Mutations in an antibody Fv designed against a bacterial translation elongation factor-like protein

The target is a bacterial translation elongation factor-like protein, or possibly one domain of it.

Target sequence: MAEELIGKVVHYFNKIGVVVVKVEKGSLAVGDKIKFRHGEHEFEQAVESLQIEKEAVDSIKKGKEAGLKVNEAVKEGWEVYKIA

Starting Fv, numbered sequentially along each chain: VH: EVQLQQSGPELVQPGASVKISCKTSGYTFTNYAMHWVKQSHGKSLEWIGGIYDGYNEISYKQSFKDKATLTVDKSSSTAYMELNSLTSEDSAVYYCATYRFDYWGQGTLVTVSA VL: DILLTQSPAILSVSPGERVSFSCRASQSHGLAVHWFQQRINGSPRLLIEYDSKRPSGIPSRFSGSGSGTDFTLTINSVESEDIADYYCQQMYNDVYTFGSGTKLEIK

Modelled complex:
């Protein structure tokens, strides 16, 4: 499947299972399928929700950050890809 | 320009409490996320905790869990840290830092009199 | 909790020399490392983030590398303004840890 690097994990809240993703290229939206990767560690999931500072949003563009729930633990610096 | 302005130095007695403020200006998207860091004289940096109000989350280093209380007042763009039950071991410079540690306050000296 | 050990505690070099700072994590969890500079009487300054990325405004003589448990900050040609303490940092399990620090002195 085609993968596009769109950004990186800038923070992870382990207790509540939320990552903060900064979009550096393109966009990220609810309903997208994404992949988190660092070295040989990776997993995929759908984007079920996005939050900017207490407000739910449908999408974010380059230069913005948003929180989203993750199915597995990720860490700061992990790359985020959008999957076609 | 982003600035974090901390409250002035404190000279306090053992057993007292102190509340340090950190006011942000020129910075909007992470105003409610703040880290706090302790540095004793001549020592390394020690993370105390972080408050992430936009995510309803506060994290503390275990050793500070009963020592420090982090709050924010978003209407004034000010973060606070209260230190309780002060001892001489709490004498240090305390810094606030933004979410990604890319901006730091000037530091607040707390001196607990012996 | 992660323990970050920096060695040596003090580096003493001449202007123009290449210097490397070592940071060792007690465990590898696939974590990124961040580096900070603190000049005398100054606040810490973010110098390198996510192992090797320079924030805007950081001179190109600073670089970072490493993975796993071993991380390195390098100044390829030391200048007098680089006299400072240098700290590495990681976040694991919602807790940030700073390293023990390395003081850079210029001969």
């Amino acid at each position: 499947m085609a993968e596009e690097l769109i950004g990186k994990v800038v923070h992870y809240f382990n207790k509540i299972g939320v990552v903060v993703v900064k979009v550096e290229k393109g966009s990220l939206a609810v309903g997208d399928k994404i992949k988190f990767r660092h070295g040989e560690h990776e997993f995929e999931q759908a984007v079920e929700s996005l939050q900017i500072e207490k407000e739910a949003v449908d999408s974010i563009k380059k230069g913005k950050e948003a929180g989203l729930k993750v199915n597995e633990a990720v860490k700061e610096g992990w790359e985020v890809y959008k999957i076609a | 320009e982003v600035q974090l302005q901390q409250s002035g130095p404190e000279l306090v007695q053992p057993g007292a409490s102190v509340k340090i403020s950190c006011k942000t200006s020129g910075y909007t998207f992470t105003n409610y996320a703040m880290h706090w860091v302790k540095q004793s004289h001549g020592k390394s940096l020690e993370w105390i905790g972080g408050i992430y109000d936009g995510y309803n989350e506060i994290s503390y280093k275990q050793s500070f869990k009963d020592k420090a209380t982090l709050t924010v007042d978003k209407s004034s763009s000010t973060a606070y840290m209260e230190l309780n039950s002060l001892t001489s071991e709490d004498s240090a410079v305390y810094y606030c830092a933004t979410y990604r540690f890319d901006y730091w306050g000037q530091g607040t000296l707390v001196t607990v009199s012996a | 909790d992660i323990l970050l050990t920096q060695s040596p505690a003090i580096l003493s070099v001449s202007p123009g020399e290449r210097v490397s700072f070592s940071c060792r994590a007690s465990q590898s969890h696939g974590l990124a490392v961040h580096w900070f500079q603190q000049r005398i009487n100054g606040s810490p300054r973010l110098l390198i983030e996510y192992d090797s990325k320079r924030p805007s405004g950081i001179p190109s003589r600073f670089s970072g590398s490493g993975s796993g448990t071993d991380f390195t900050l390098t100044i390829n040609s030391v200048e007098s303004e680089d006299i400072a303490d240098y700290y590495c940092q990681q976040m694991y399990n919602d807790v940030y840890t700073f390293g023990s620090g390395t003081k850079l002195e210029i001969k």

All structures and binding effects described here are computed, not measured.

Trial 1. VL H29T replaces a CDR-L1 histidine that hydrogen-bonds through its backbone to target Lys75. Grafting it onto the starting design is predicted to loosen the grip on the target. Thr29 makes no lasting contact, and VL His34, Tyr50 and Asp94 also lose interactions. Since threonine could offer the same backbone bond, a shift of the loop is the likelier cause.

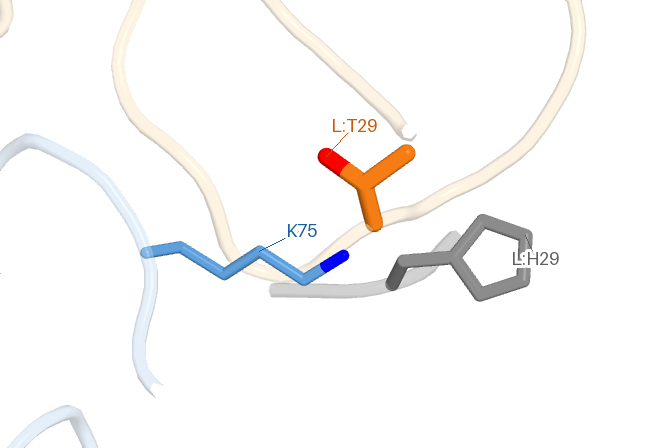
VL H29T beside target Lys75, with the old side chain gray, the new one orange and target residues blue. Throughout, dashed lines are the polar contacts of just the one model drawn; the discussion ignores those that don't recur across predictions.

Trial 2. VH F29Y, Y52F, G54L and Y99H are made together. Phe29 grazes target Glu53 and Glu65, Tyr52 lies against target His11 and Phe13, Gly54 makes backbone hydrogen bonds with target Gln51 and Lys54, and Tyr99 also meets His11. With these mutations, the Fv is expected to be a much looser partner. No reliable binding position emerges. Leucine may crowd the close approach that glycine allows, but its effect is not isolated.

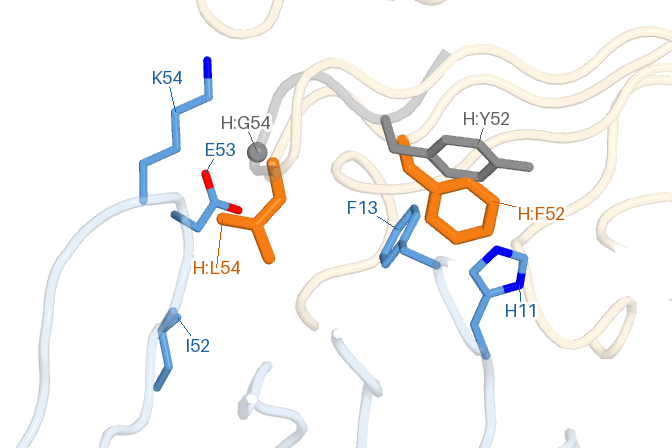
VH G54L and Y52F with target His11, Phe13, Ile52, Glu53 and Lys54.

Trial 3. VL G30L adds a side chain where glycine only skims target His38, Lys75 and Trp78. Predicted affinity holds roughly steady. Leu30 rests against target His38 and His41, while VH Ile58 loses its backbone hydrogen bond to target Lys15, possibly offsetting the gain. The starting design remains the running best.

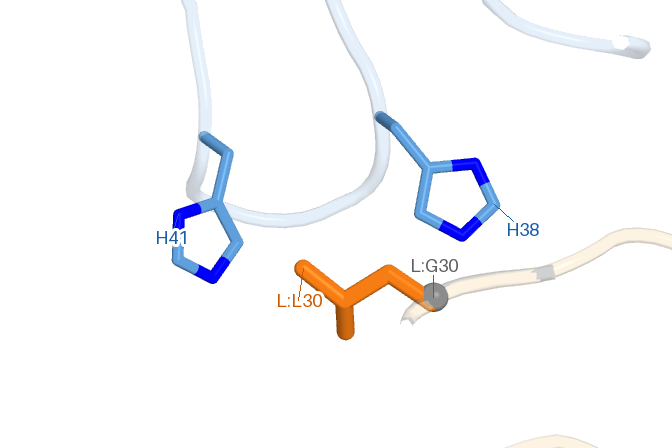
VL G30L with target His38 and His41.

Trial 4. VH T30K accompanies VL L31Q, D94S and Y96T. Thr30 brushes target Glu53, and Leu31 leans on target Lys75. In CDR-L3, Asp94 hydrogen-bonds to the backbone of target Asn14 and Lys15, and Tyr96 to target His11 and Glu76. The set pushes computed binding sharply downward, and the complex cannot be modelled with confidence. Shortening both CDR-L3 side chains plausibly dismantles their hydrogen-bond network.

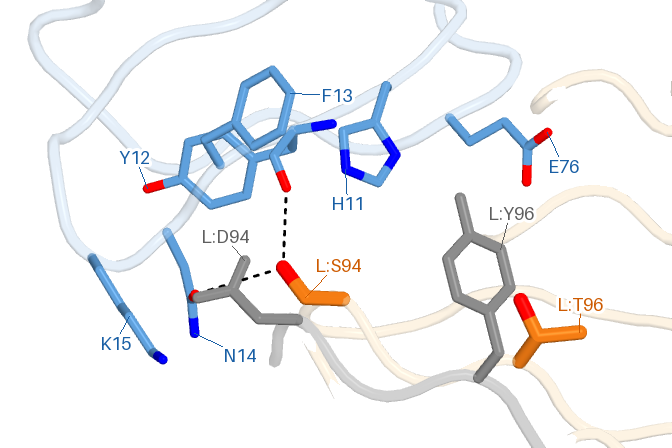
VL D94S and Y96T with target residues His11 to Lys15 and Glu76.

Trial 5. VH Y55T changes the CDR-H2 tyrosine that covers target Phe13, Val18, Val20 and Gly67. After this mutation, predicted affinity is much lower, and the Fv has no dependable placement. As the only change, it points to Tyr55 as an anchor: threonine is probably too small to cover this hydrophobic patch.

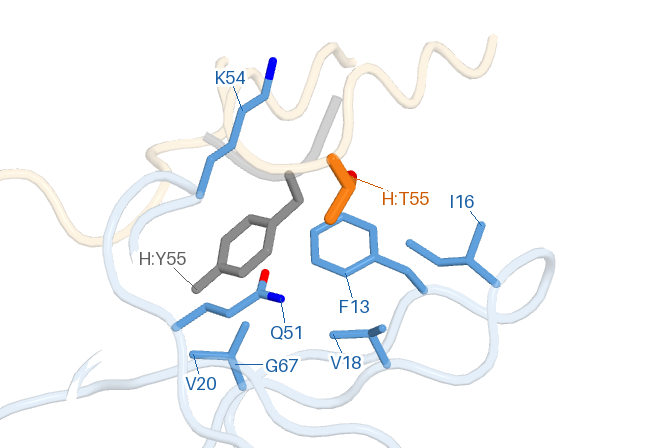
VH Y55T with target residues including Phe13, Val18, Val20 and Gly67.

Trial 6. VH N56D is combined with VL G30L, K53E and M91L. Asn56 is just within reach of target Lys54, and Gly30 of target His38, Lys75 and Trp78. VL Lys53 sits near the like charge of target Lys8, and Met91 contacts target Tyr12 and Glu76. With these introduced, binding is predicted to improve, and all four are carried forward.

Asp56 forms a salt bridge with Lys54 as VH Asp53 loses its own, and VL Glu53 pairs with Lys8. Leu30 meets target His38, His41 and Trp78, while Leu91 keeps the Glu76 contact. VH Ile58 again loses its bond to target Lys15. Turning repulsion into attraction at Lys8 is a plausible source of the gain, given that G30L alone changed little.

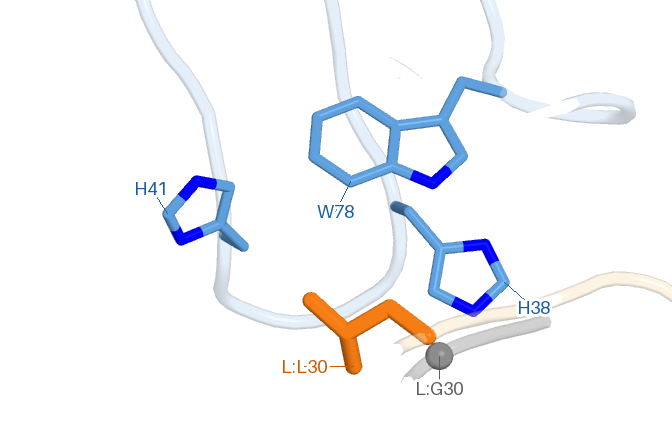
VL G30L with target His38, His41 and Trp78.

Trial 7. The mutations are VH D53N, G54Y and Y99D. Asp53 and Gly54 now only graze the target around its Lys54, and Tyr99 lies against target His11. Grafting them onto the running best greatly loosens its predicted grip, leaving no trustworthy model of the complex. Bulk at position 54 may again be at fault, as may trading the ring at 99 for a charge.

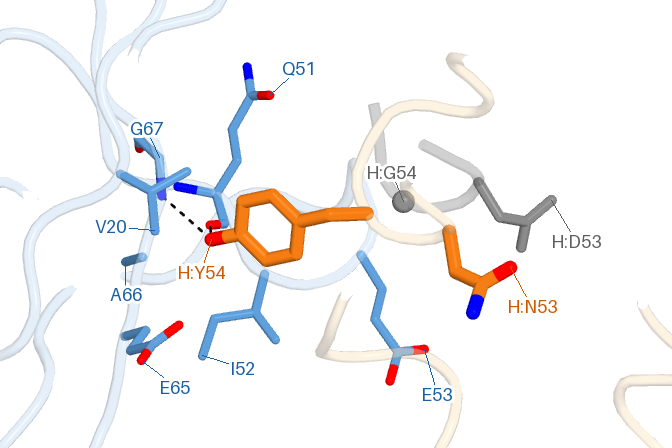
VH G54Y and D53N with target residues including Val20, Gln51, Glu53 and Glu65.

Trial 8. VH T30S joins VL A32L and Y96K. Thr30 hydrogen-bonds to target Glu53, Ala32 skims target Glu76, and Tyr96 bonds to both Glu76 and target His11. Once these are engineered in, the Fv is expected to be a far looser partner. Ser30 touches Glu53 without the bond, and Leu32 reaches target His38 and Gly77. Lys96 forms a salt bridge with Glu76 but abandons His11, and contacts from VH Glu57 and VL Leu31 disappear. The new charge pair apparently cannot make up for these losses.

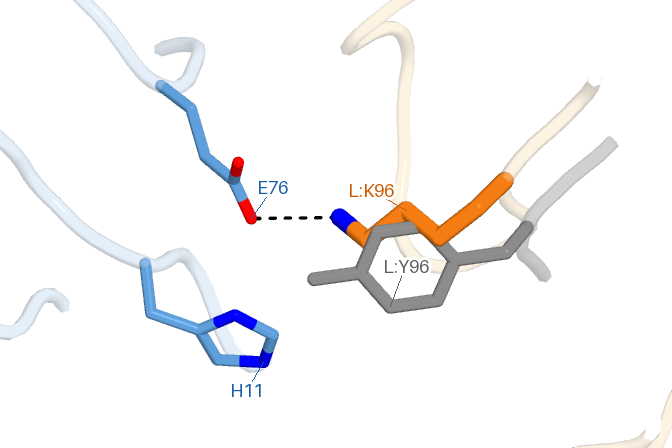
VL Y96K with target His11 and Glu76.

Trial 9. VH E57F replaces a glutamate that contacts target Phe13 and Ile16 and forms a salt bridge with target Lys15. The computed affinity rises, and the mutation is kept. Phe57 lies against all three residues, and VH Arg100 gains contact with target Val10. Covering this largely nonpolar surface, presumably including the hydrocarbon stem of Lys15, seems worth more than the salt bridge.

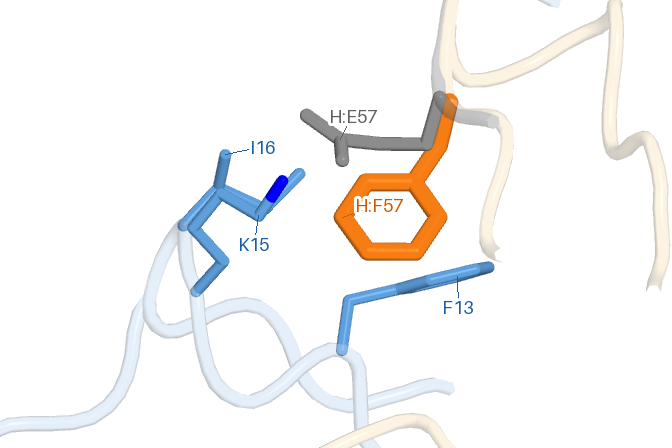
VH E57F with target Phe13, Lys15 and Ile16.

Trial 10. VH Y99F is made with VL L31A and N93D. Tyr99 contacts target His11 and hydrogen-bonds to target Glu65, Leu31 leans on target Lys75, and Asn93 bonds to target Asn14. Together they push predicted binding strongly upward, and all three enter the running best.

Phe99 gives up the Glu65 bond but stays on His11, while Ala31 and Asp93 keep their partners. VL Ala32 gains a backbone-to-backbone hydrogen bond with target Glu76, VL Tyr92 meets Lys75 and VL Tyr96 settles against Glu76, though VL Tyr50 leaves target Gly77. The smaller residue at 31 may let the light chain sit closer, but the credit cannot be divided.

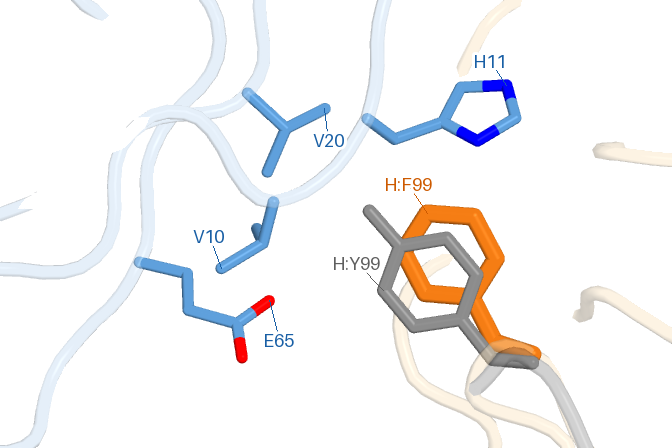
VH Y99F with target Val10, His11, Val20 and Glu65.

Trial 11. VH D53G and F99I are combined with VL Y50H and L91I. Asp53 grazes target Lys54, Phe99 contacts target His11, and Leu91 contacts His11 and target Glu76. Tyr50 spans target Lys8, Val10 and Glu76, bonding to the Val10 backbone. After these mutations, modelled affinity is far lower. Gly53 and Ile99 keep similar contacts, but His50 reaches only Glu76 and target Gly77, and Ile91 draws back. VL Leu30 and VH Arg100 also lose contacts. A poorer light-chain fit is one likely explanation.

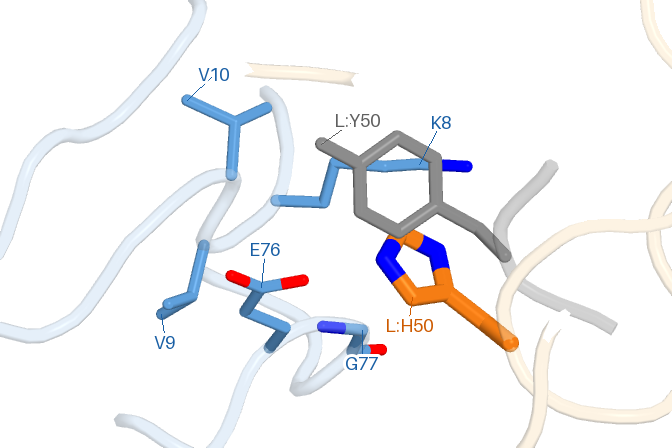
VL Y50H with target Lys8, Val9, Val10, Glu76 and Gly77.

Trial 12. VH Y52F accompanies VL D94W and Y96H. Tyr52 lies against target His11 and Phe13, Asp94 bonds to the backbone of target Asn14 and Lys15, and Tyr96 links His11 and target Glu76. If these are introduced, binding is predicted to weaken severely, and no convincing arrangement of the complex is found. Tryptophan cannot accept hydrogen bonds as aspartate does, and histidine is shorter than tyrosine, so the CDR-L3 network may fail as suggested for trial 4.

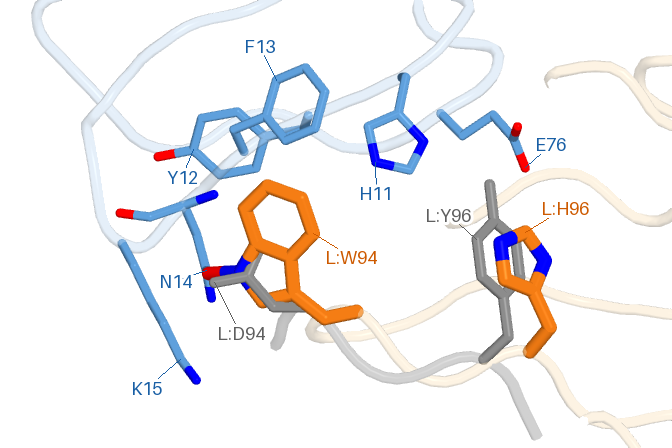
VL D94W and Y96H with target residues His11 to Lys15 and Glu76.

Trial 13. VH R100K is made with VL A32T and Y96R. Arg100 contacts target Val10 and pairs with target Glu65, near the like charge of target Lys22. Ala32 and Tyr96 both bond to target Glu76, and Tyr96 also to target His11. Grafting the set onto the running best loosens its predicted grip. Lys100 retains both charge interactions but leaves Val10, and VL Tyr50 loses its bond to that residue. Thr32 bonds to the Glu76 backbone. Arg96 bonds to His11 and pairs with Glu76, yet lacks the ring's snug contact with them, which may contribute to the decline.

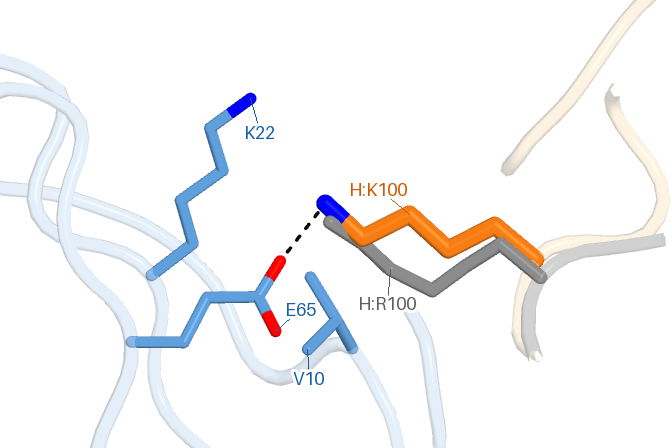
VH R100K with target Val10, Lys22 and Glu65.

Trial 14. VH D56Q removes the charge from an aspartate that forms a salt bridge with target Lys54. The Fv is expected to be an essentially unchanged partner, and Asp56 is retained. Gln56 still lies along Lys54, which suggests that the salt bridge itself contributes little.

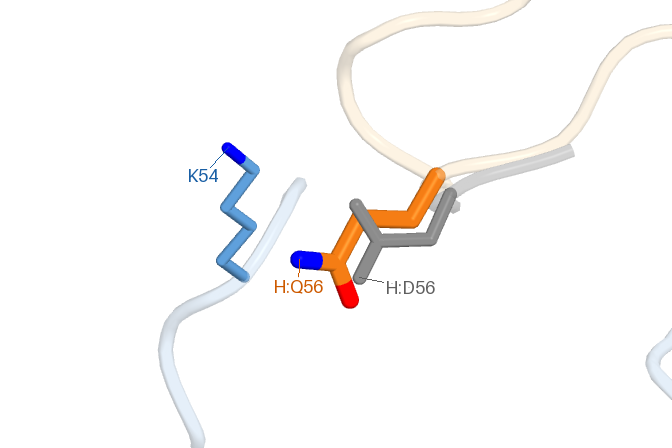
VH D56Q with target Lys54.

Trial 15. VH F57V joins VL A31R, H34K and D93T. Phe57 covers target Phe13, Lys15 and Ile16, and Ala31 touches target Lys75. His34 and Asp93 hydrogen-bond to target Glu76 and Asn14, respectively. Computed affinity falls steeply. Val57 no longer reaches Lys15, Thr93 only skims Asn14, and Arg31 stays against Lys75. Lys34 pairs with Glu76, but VL Ala32 and Tyr50 lose hydrogen bonds. Reduced coverage at 57 and renewed bulk at 31 could both be responsible.

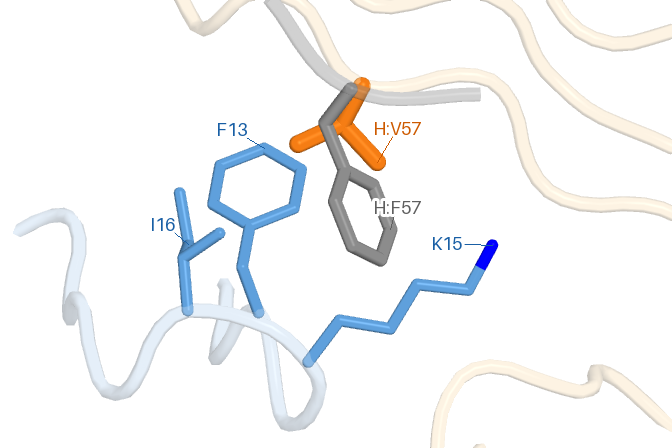
VH F57V with target Phe13, Lys15 and Ile16.

Trial 16. VH M34I alters a CDR-H1 methionine that has no persistent contact with the target. The mutation moves predicted binding in neither direction and is not kept. Ile34 also stays clear of the target, as fits a conservative change outside the interface.

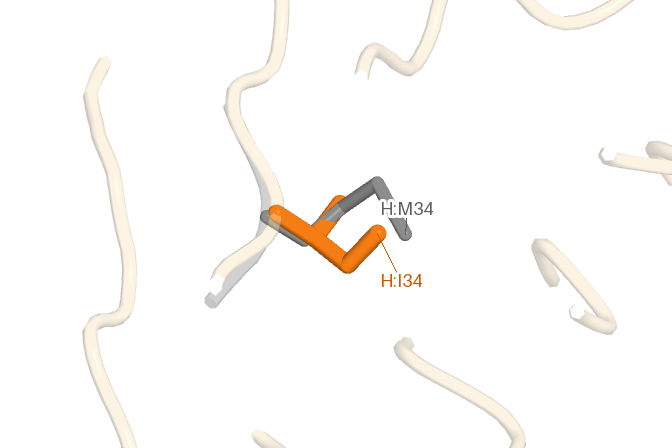
VH M34I, with no target residue close enough to be drawn.

Trial 17. VH F29S, T30K and R100N are combined with VL H29T. Phe29, Thr30 and His29 now only brush target Glu53, Glu65 and Lys75, respectively. Arg100 contacts target Val10 and pairs with Glu65 beside target Lys22. After these mutations, predicted affinity is about the same, and the running best stands. Ser29 and Lys30 make no lasting contact, Thr29 still brushes Lys75, and Asn100 merely grazes Glu65. Relief of the Lys22 repulsion may balance the lost salt bridge. H29T is perhaps tolerated here because the bond it cost in trial 1 is already absent.

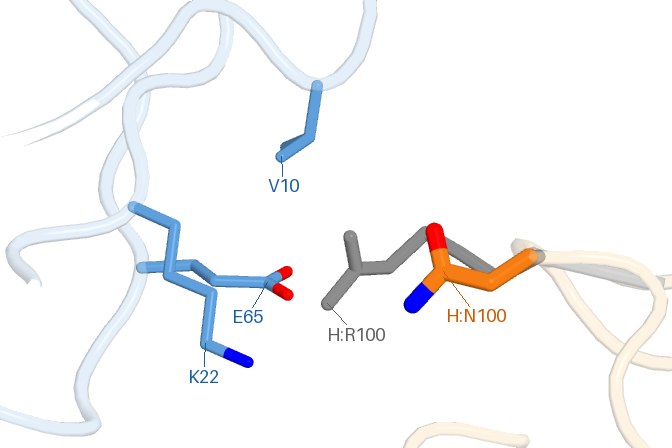
VH R100N with target Val10, Lys22 and Glu65.

The best design overall comes from trial 10 and carries VH N56D, E57F and Y99F with VL G30L, L31A, K53E, M91L and N93D. It is predicted to bind much more strongly than the starting Fv, through a confidently modelled interface.

Final sequence: VH: EVQLQQSGPELVQPGASVKISCKTSGYTFTNYAMHWVKQSHGKSLEWIGGIYDGYDFISYKQSFKDKATLTVDKSSSTAYMELNSLTSEDSAVYYCATFRFDYWGQGTLVTVSA VL: DILLTQSPAILSVSPGERVSFSCRASQSHLAAVHWFQQRINGSPRLLIEYDSERPSGIPSRFSGSGSGTDFTLTINSVESEDIADYYCQQLYDDVYTFGSGTKLEIK

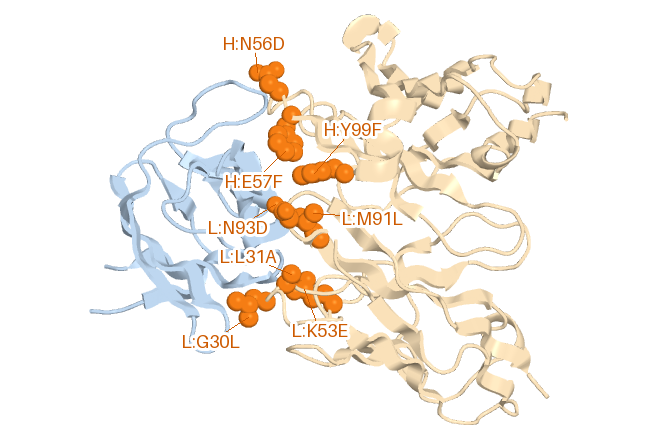
The final complex, with the target pale blue, the binder pale orange and side chains that differ from the start as orange spheres.

The predictions favor aromatic cover of the target's hydrophobic surface at Phe13, Ile16, Val18 and Val20. The clearest evidence, from single mutations, supports tyrosine at VH 55 and phenylalanine at VH 57. VH Tyr52 and Phe99 extend this cover to target His11.

Evidence for the light chain comes mostly from combined mutations. It favors VL Tyr96 between target His11 and Glu76, with VL His34 and Leu91 nearby, and VL Tyr50 across target Lys8 and Val10. It also favors aspartates at VL 93 and 94 by target Asn14, small residues at VL 31 and 32 by target Lys75 and Glu76, and an acidic VL 53 facing Lys8.

The predictions argue against shrinking the aromatic anchors, and every set that enlarges VH Gly54 or replaces VL Asp94 or Tyr96 fares worse. Salt bridges alone are a poor guide: those from VH 56 and 100 appear dispensable, and no design that adds one to target Glu76 is predicted to bind better.